Engineer: The target is a nuclear transport factor 2 family protein: MTPDQKLATRFEELIGYIGENNQHLIIEFLTGDFQLTLPNGAVKTAQEWIDDLDEDLFDLDEATLEDIATTAAEETGSATAQVQLVGTAYEQDVTGPHRFEATFTWTFSDWFIKSLKIIRV

The starting minibinder is: MLSEYLIILKRKSSDGRSYYLPIPFLSKKLKKALDEAFDAGDEEKIREVMKDYFPHAEDFIVIRLN

Predicted complex (target, then binder):
């Protein structure tokens, strides 16, 4: 499996864990400087997002991947995906189509996510 | 005042090579479970907590920091 094929697989796995609110499996993907950007522009650190998942403030019922595109360089990667969400985030209904935009770094012969931006379409 | 933990997972990369992954984040649920297991001095409970929370890890190192 090439690094580019691994990037797509890793992003698909992460989107799946996000749709399940599985913070401990999500933790395994995150770089120490990871940032989440929400549809309203708010930015969360990894620790803030994990805490919010513990408190059910980020609470999805479903995340369905509909499209994915990746670009892998030697040490960095980027990805976009179209994702149908069902659920609530920070007291807002986020049910509907979204675009996920992500950047990754290649470390330990695997991909770890540095940023995720969730955009309502 | 609260104890913190050094957590390192032994993981397999997507191409099957093992590596050590430091986990610099600590969920409140995991912290509570580790506090209880370490307070009991029960190595088997500590192992059960780590396997429950990180089921894909091959092994782990967890050290309570004072």

Where do they meet?

Analyst: The binder's strands lie against target E28, F108 and F112, with K6 and R10 alongside. A binder loop sets F25 among target I27, L30, G32, A46 and I50. The structures and outcomes here are all computed, not measured.

Engineer: What does the step F25M, L26S and P55F do?

Analyst: Besides that ring, it replaces two loop residues: L26, whose backbone bonds to target Q47, and P55, against target L25. It is predicted to destabilize the complex greatly. No reliable pose emerges, leaving the cause open.

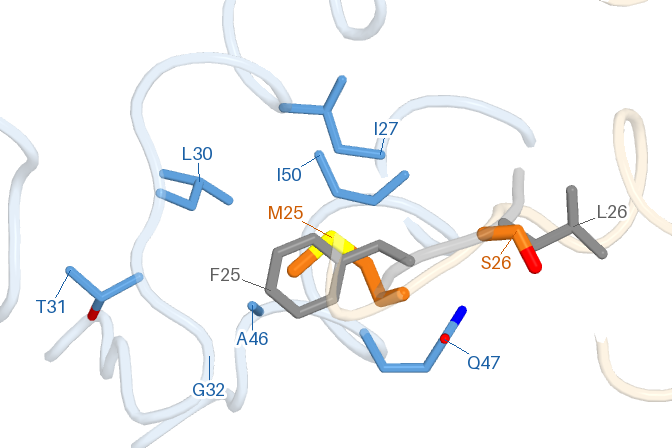
F25M and L26S near target I27, A46 and I50, with old side chains gray, new ones orange and target residues blue. The close-ups each come from a single predicted structure, whose polar contacts are dashed; the discussion ignores those that don't recur across predictions.

Engineer: Back at the start, what about R11L, Y20I and F25Y?

Analyst: On the strands, R11 pairs with target E28 and Y20 grazes target F108. Binding is predicted to weaken. Y25 hydrogen-bonds to the target's G32 backbone, but L11 touches E28 without a salt bridge, a loss that may outweigh the gain.

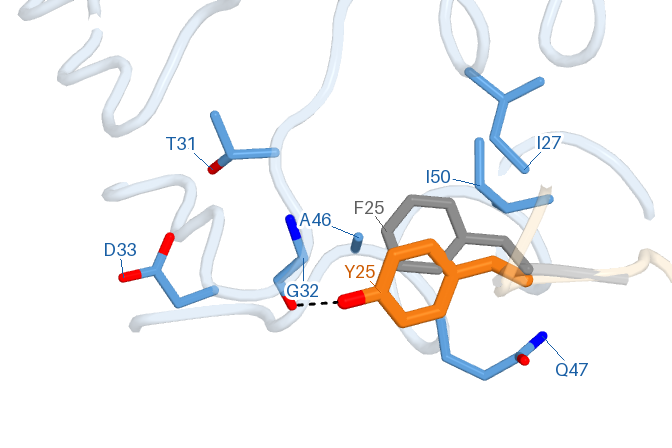
F25Y near target G32, A46 and Q47.

Engineer: And S14N, F25T and H56I?

Analyst: In the loops, S14 skims target K6 and D110, and H56 rests on target L25. Much weaker binding is predicted. N14 stays peripheral and I56 keeps its contact, but T25 misses target I27, L30 and G32, probably being too small to span the patch.

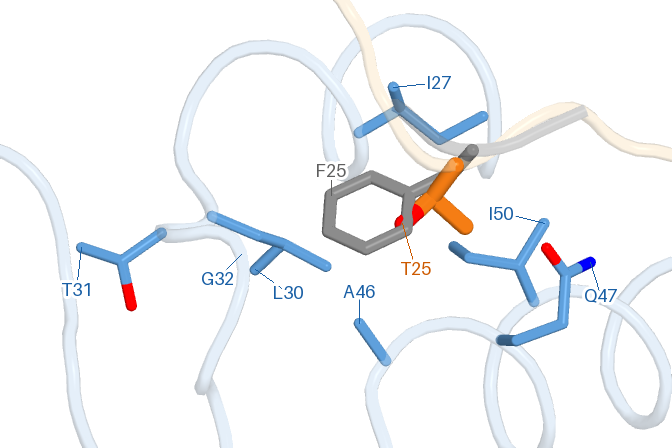
F25T near target I27, L30 and A46.

Engineer: What about Y19R, I23V and P24D?

Analyst: Strand residue Y19 lies on target F108 and F112, loop residue I23 meets target I27, and P24 has no steady partner. The step is predicted to destabilize the complex. All three replacements make only glancing contacts, suggesting a cost in hydrophobic packing.

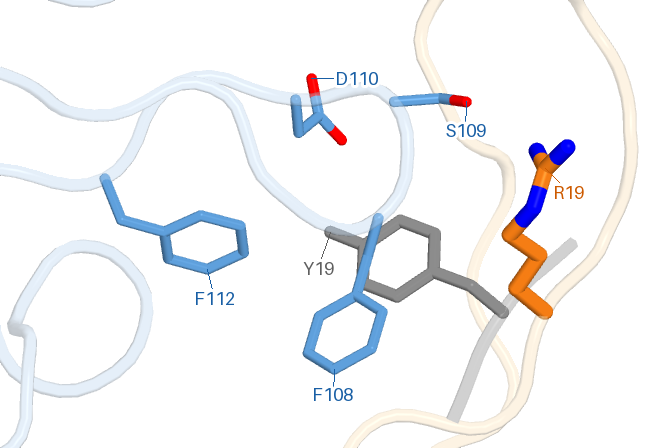
Y19R near target F108 and F112.

Engineer: And S14L alone?

Analyst: This loop serine hardly reaches target K6 and D110. The substitution is predicted to strengthen binding, giving the best design so far. Leucine nestles against target M1, K6, T9 and R10. Lysine and arginine have long hydrocarbon stems, which probably offer it a nonpolar surface despite their charged tips.

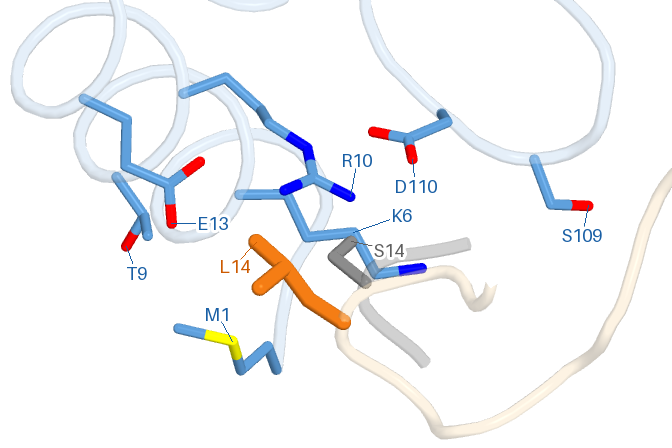
S14L near target M1, K6, T9 and R10.

Engineer: Keeping L14, what do S13N, L26F and Y53M do?

Analyst: Strand residue S13 brushes target R10, S109 and D110, L26 bonds to target Q47, and helical Y53 leans on target H24. Together the substitutions are predicted to stabilize the complex, and all carry forward. N13 hydrogen-bonds to the target's S109 backbone and meets D110, while the other two keep their partners. Asparagine's longer reach may help, though its share isn't isolated.

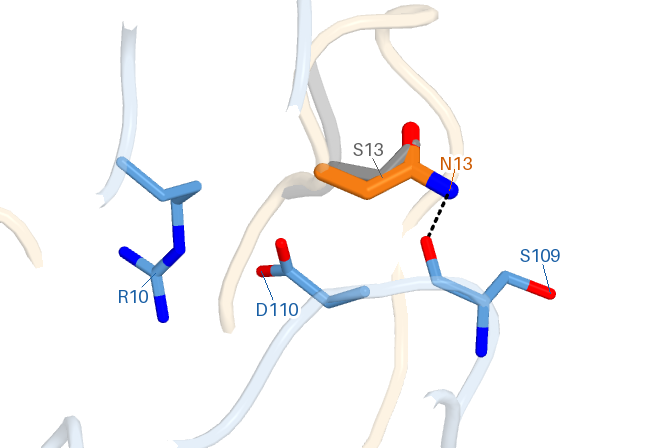
S13N near target R10, S109 and D110.

Engineer: From there, R11A, Y20F and F25I?

Analyst: R11 pairs with target E28, Y20 grazes target F108, and F25 now covers target L30, T31, G32, A46 and Q47. Binding is predicted to weaken sharply. F20 remains marginal, A11 loses steady contact, and I25 leaves target T31 and G32. Losing the charge and the flat ring could both matter.

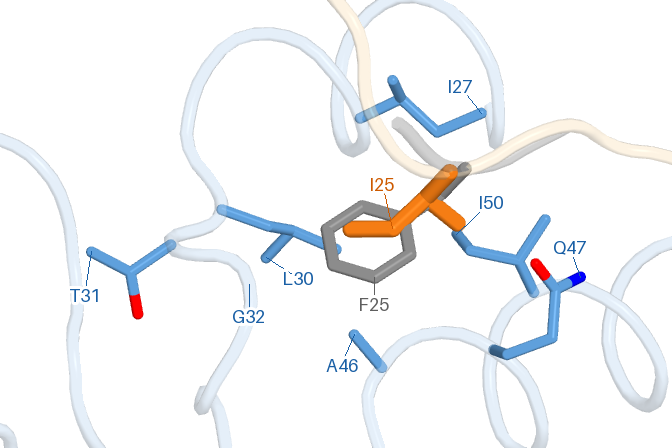
F25I near target T31, G32 and A46.

Engineer: How about Y20V, P24L and S27V?

Analyst: Y20 and P24 sit at the fringe, whereas loop residue S27 hydrogen-bonds to target H24. This is predicted to destabilize the complex. V20 and L24 stay marginal, and V27 meets target I27 instead. Valine has no hydroxyl for that bond, which may explain the cost.

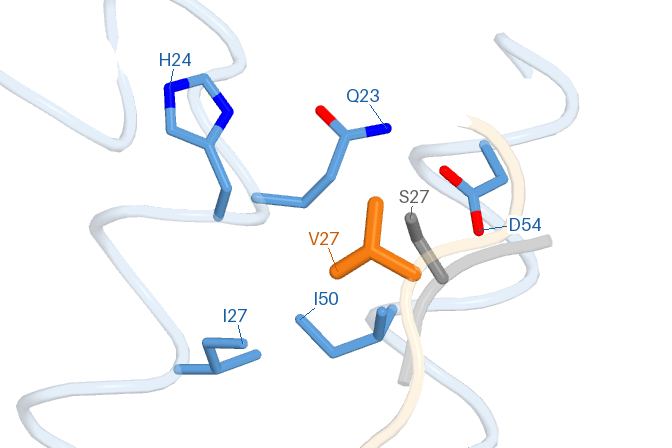
S27V near target H24 and I27.

Engineer: What follows from Y19N, K29F and F54L?

Analyst: Y19 covers target F108 and F112 and bonds to D110. Helical K29 touches target D54, and loop residue F54 touches target H24 and E28. A large destabilization is predicted, with no dependable pose. Removing two interface rings is a plausible cause.

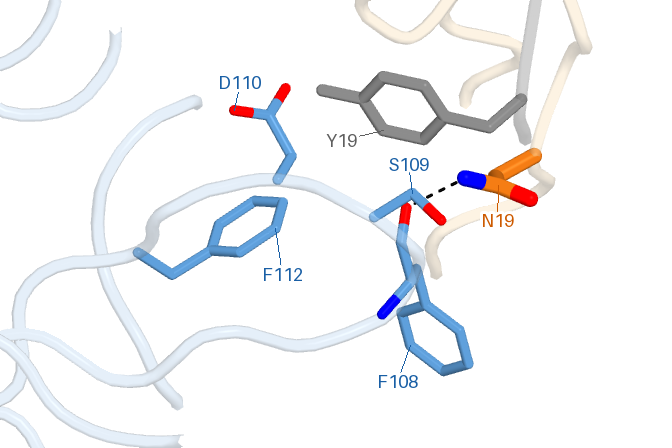
Y19N near target F108, D110 and F112.

Engineer: And M53Q by itself?

Analyst: M53 lies against target H24. The substitution is predicted to weaken binding greatly. Glutamine keeps that contact and even adds a hydrogen bond, but binder S27 and F54 stop packing against the histidine. Perhaps this spot prefers the less polar surface of methionine or tyrosine to an amide.

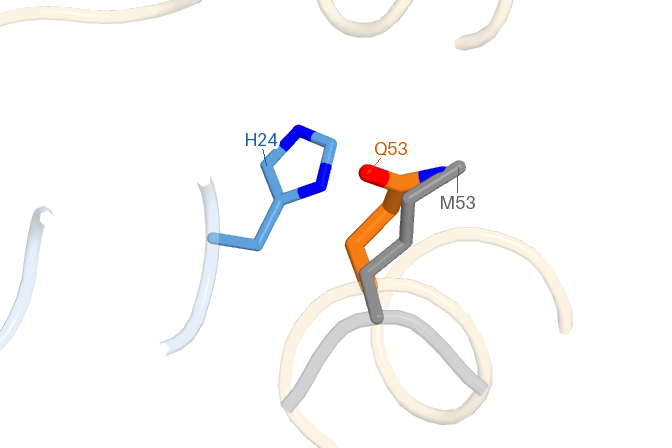
M53Q beside target H24.

Engineer: What about R11M, F25D and S27N?

Analyst: These replace the partners of target E28, the patch around G32, and H24. They are predicted to destabilize the complex severely. There is no trustworthy pose, but burying aspartate's charge in a largely nonpolar patch would probably be costly.

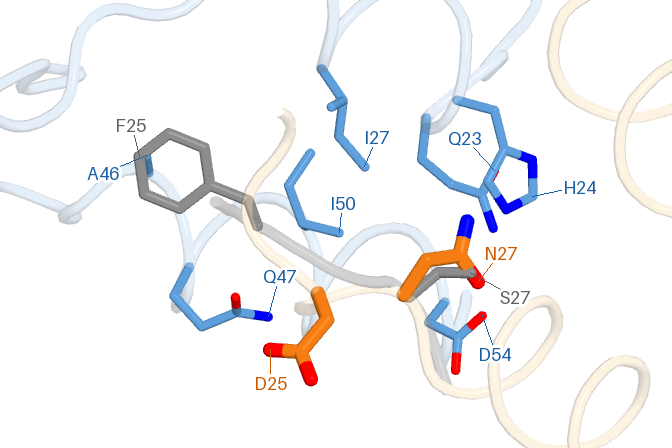
S27N and F25D, overlaid on the earlier design's pose, near target H24, I27 and A46.

Engineer: And D15I?

Analyst: Loop residue D15 forms a salt bridge with target K6. Predicted binding is essentially unchanged, so D15 stays. Isoleucine meets target S109, and binder L14 gains contacts with target W106 and S109. These may offset the lost bridge, or the bridge may contribute little.

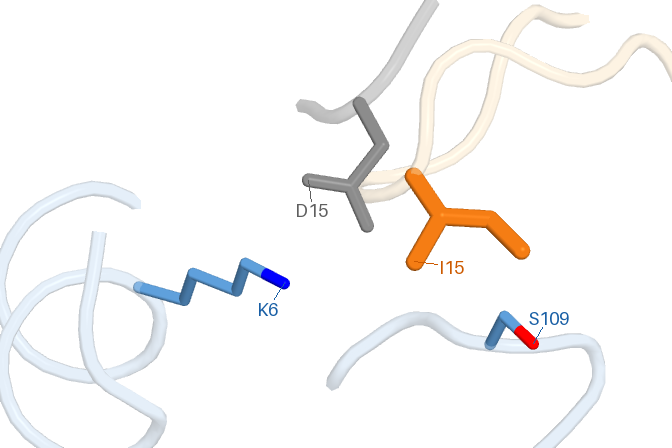
D15I near target K6 and S109.

Engineer: What do L14S, F26L and M53Y do?

Analyst: L14 sits on target M1, K6, T9 and R10, F26 bonds to target Q47, and M53 touches target H24. The step is predicted to weaken binding substantially. L26 and Y53 keep those partners, while S14 retains only target K6. Lost leucine packing probably contributes, and N13 does not make up for the three reversions.

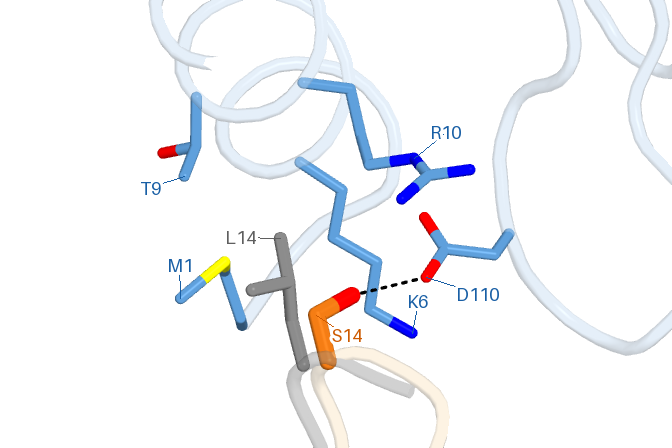
L14S near target M1, K6, T9 and R10.

Engineer: And R11M on its own?

Analyst: R11 bridges to target E28 but also sits near the positive target R10. Weaker binding is predicted. Methionine still touches E28 without the charge pairing, and binder L9 loses its contact there. The bridge seems worth more than relief from the nearby like charge.

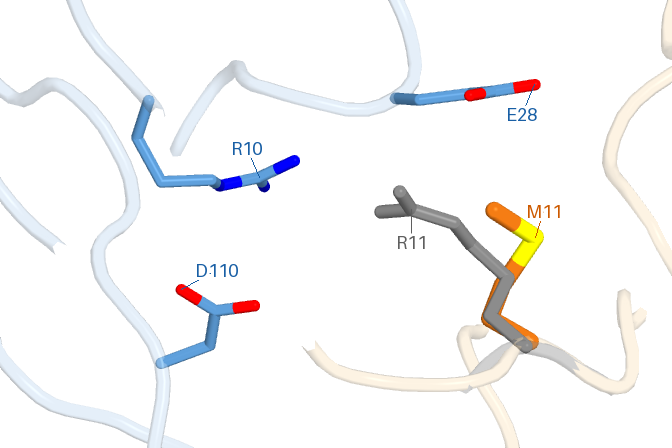
R11M near target R10 and E28.

Engineer: How about F26Y?

Analyst: F26 bonds to target Q47 through its backbone. Adding the hydroxyl is predicted to destabilize the complex. That bond persists, and the contacts don't explain the result.

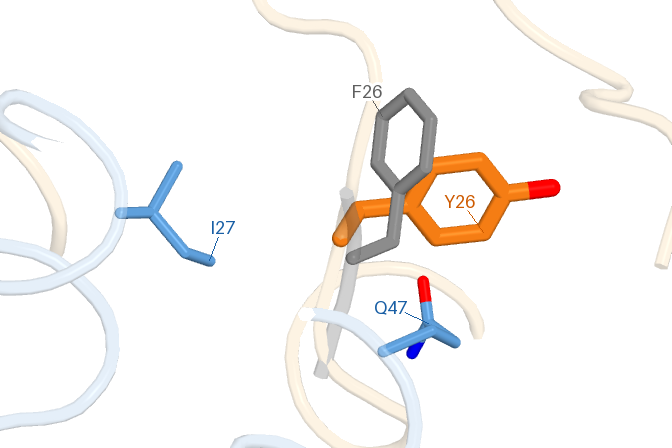
F26Y near target I27 and Q47.

Engineer: What of N13D, L21E and E48D?

Analyst: N13 engages target S109 and D110, strand residue L21 lies on target E28, F108 and F112, and helical E48 has no steady partner. Binding is predicted to weaken greatly. D13 still bonds to target S109, E21 keeps only target F112, and D48 remains unengaged. New negative charges near target D110 and E28 may compound the lost packing.

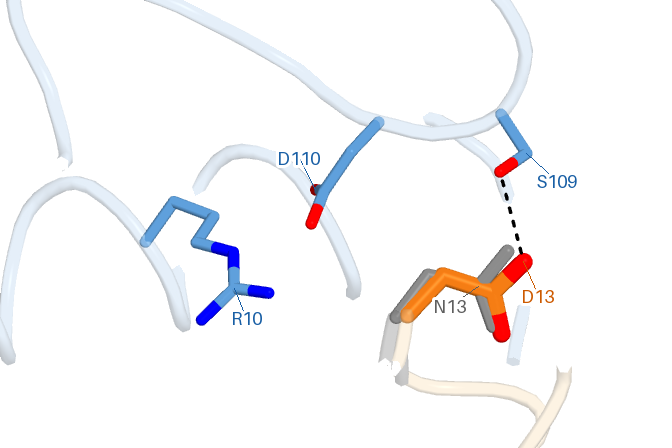
N13D near target R10, S109 and D110.

Engineer: And P24I, F25Y and K31L?

Analyst: P24 grazes target Q47, F25 covers the patch around target G32, and helical K31 makes no lasting contact. The step is predicted to stabilize the complex and becomes the best design so far. Y25 keeps the ring's packing and adds hydrogen bonds to the target backbone at T31 and G32. I24 only skims that loop, and L31 stays clear. The hydroxyl is a plausible contributor, but F25Y also appeared in a losing step with R11L and Y20I, so its companions matter.

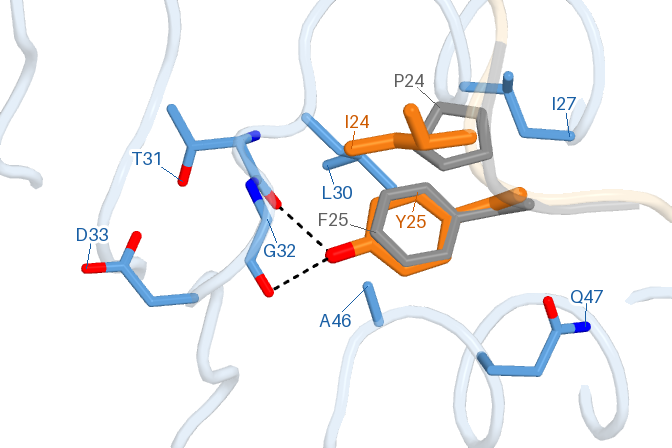
F25Y and P24I near target L30, T31 and G32.

Engineer: With those kept, what about R11Q, L14F and Y25K?

Analyst: R11 holds target E28, L14 lies by target K6 and T9, and Y25 bonds to target T31 and G32. A far less stable complex is predicted, without a reliable pose. Disturbing three interface positions at once is the likely reason.

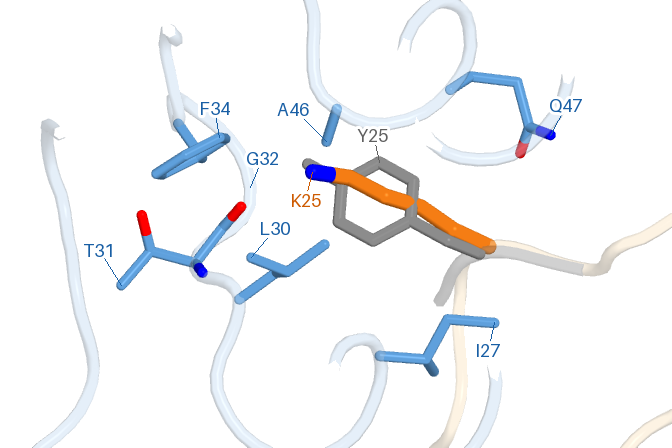
Y25K, overlaid on the earlier design's pose, near target L30, T31 and G32.

Engineer: And L14Y, S27V and L30N?

Analyst: L14 fits against target M1, K6, T9 and R10. S27 bonds to target H24, which the binder's helical L30 just brushes. This is predicted to weaken binding drastically, and the pose is uncertain. Tyrosine may fit poorly, valine cannot make serine's side-chain bond, and asparagine may unsettle the helix.

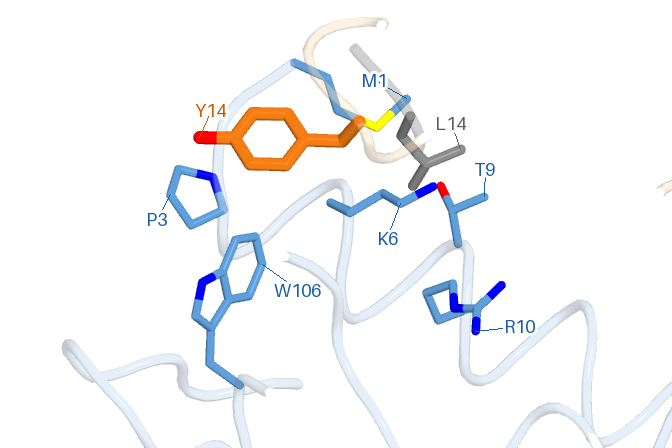
L14Y near target M1, K6, T9 and R10.

Engineer: Which design is best overall?

Analyst: The one carrying S13N, S14L, P24I, F25Y, L26F, K31L and Y53M, predicted to bind far more strongly than the start: MLSEYLIILKRKNLDGRSYYLPIIYFSKKLLKALDEAFDAGDEEKIREVMKDMFPHAEDFIVIRLN

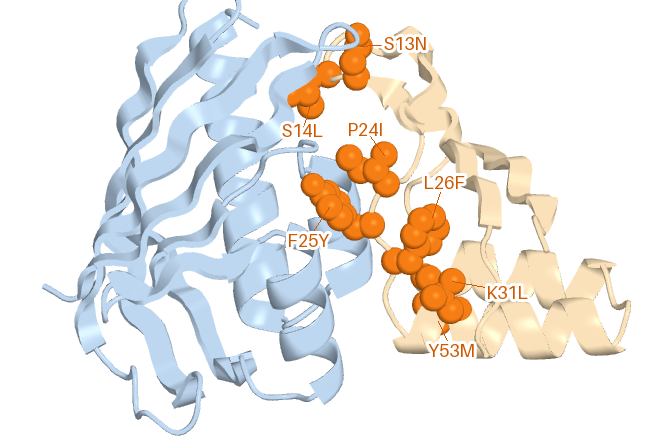
The final complex, with the target pale blue, the binder pale orange and side chains that differ from the start as orange spheres.

Engineer: What does this target want from a binder?

Analyst: The predictions favor leucine at binder position 14, against target M1, K6, T9 and R10, and arginine at 11, paired with target E28. Single substitutions support both, as well as methionine over glutamine at 53 and phenylalanine over tyrosine at 26. Position 15 accepts either aspartate or isoleucine.

With less certainty, because these changes came in groups, they favor an aromatic ring at binder position 25, with tyrosine able to bond to the target's T31 and G32 backbone. They also favor binder Y19 and L21 by the target's F108 and F112, N13 reaching the target's S109 backbone, and S27 bonding to target H24.

They disfavor small or charged residues at binder position 25, acids facing target E28 and D110, and trading nonpolar packing for a polar side chain, even one that adds a hydrogen bond.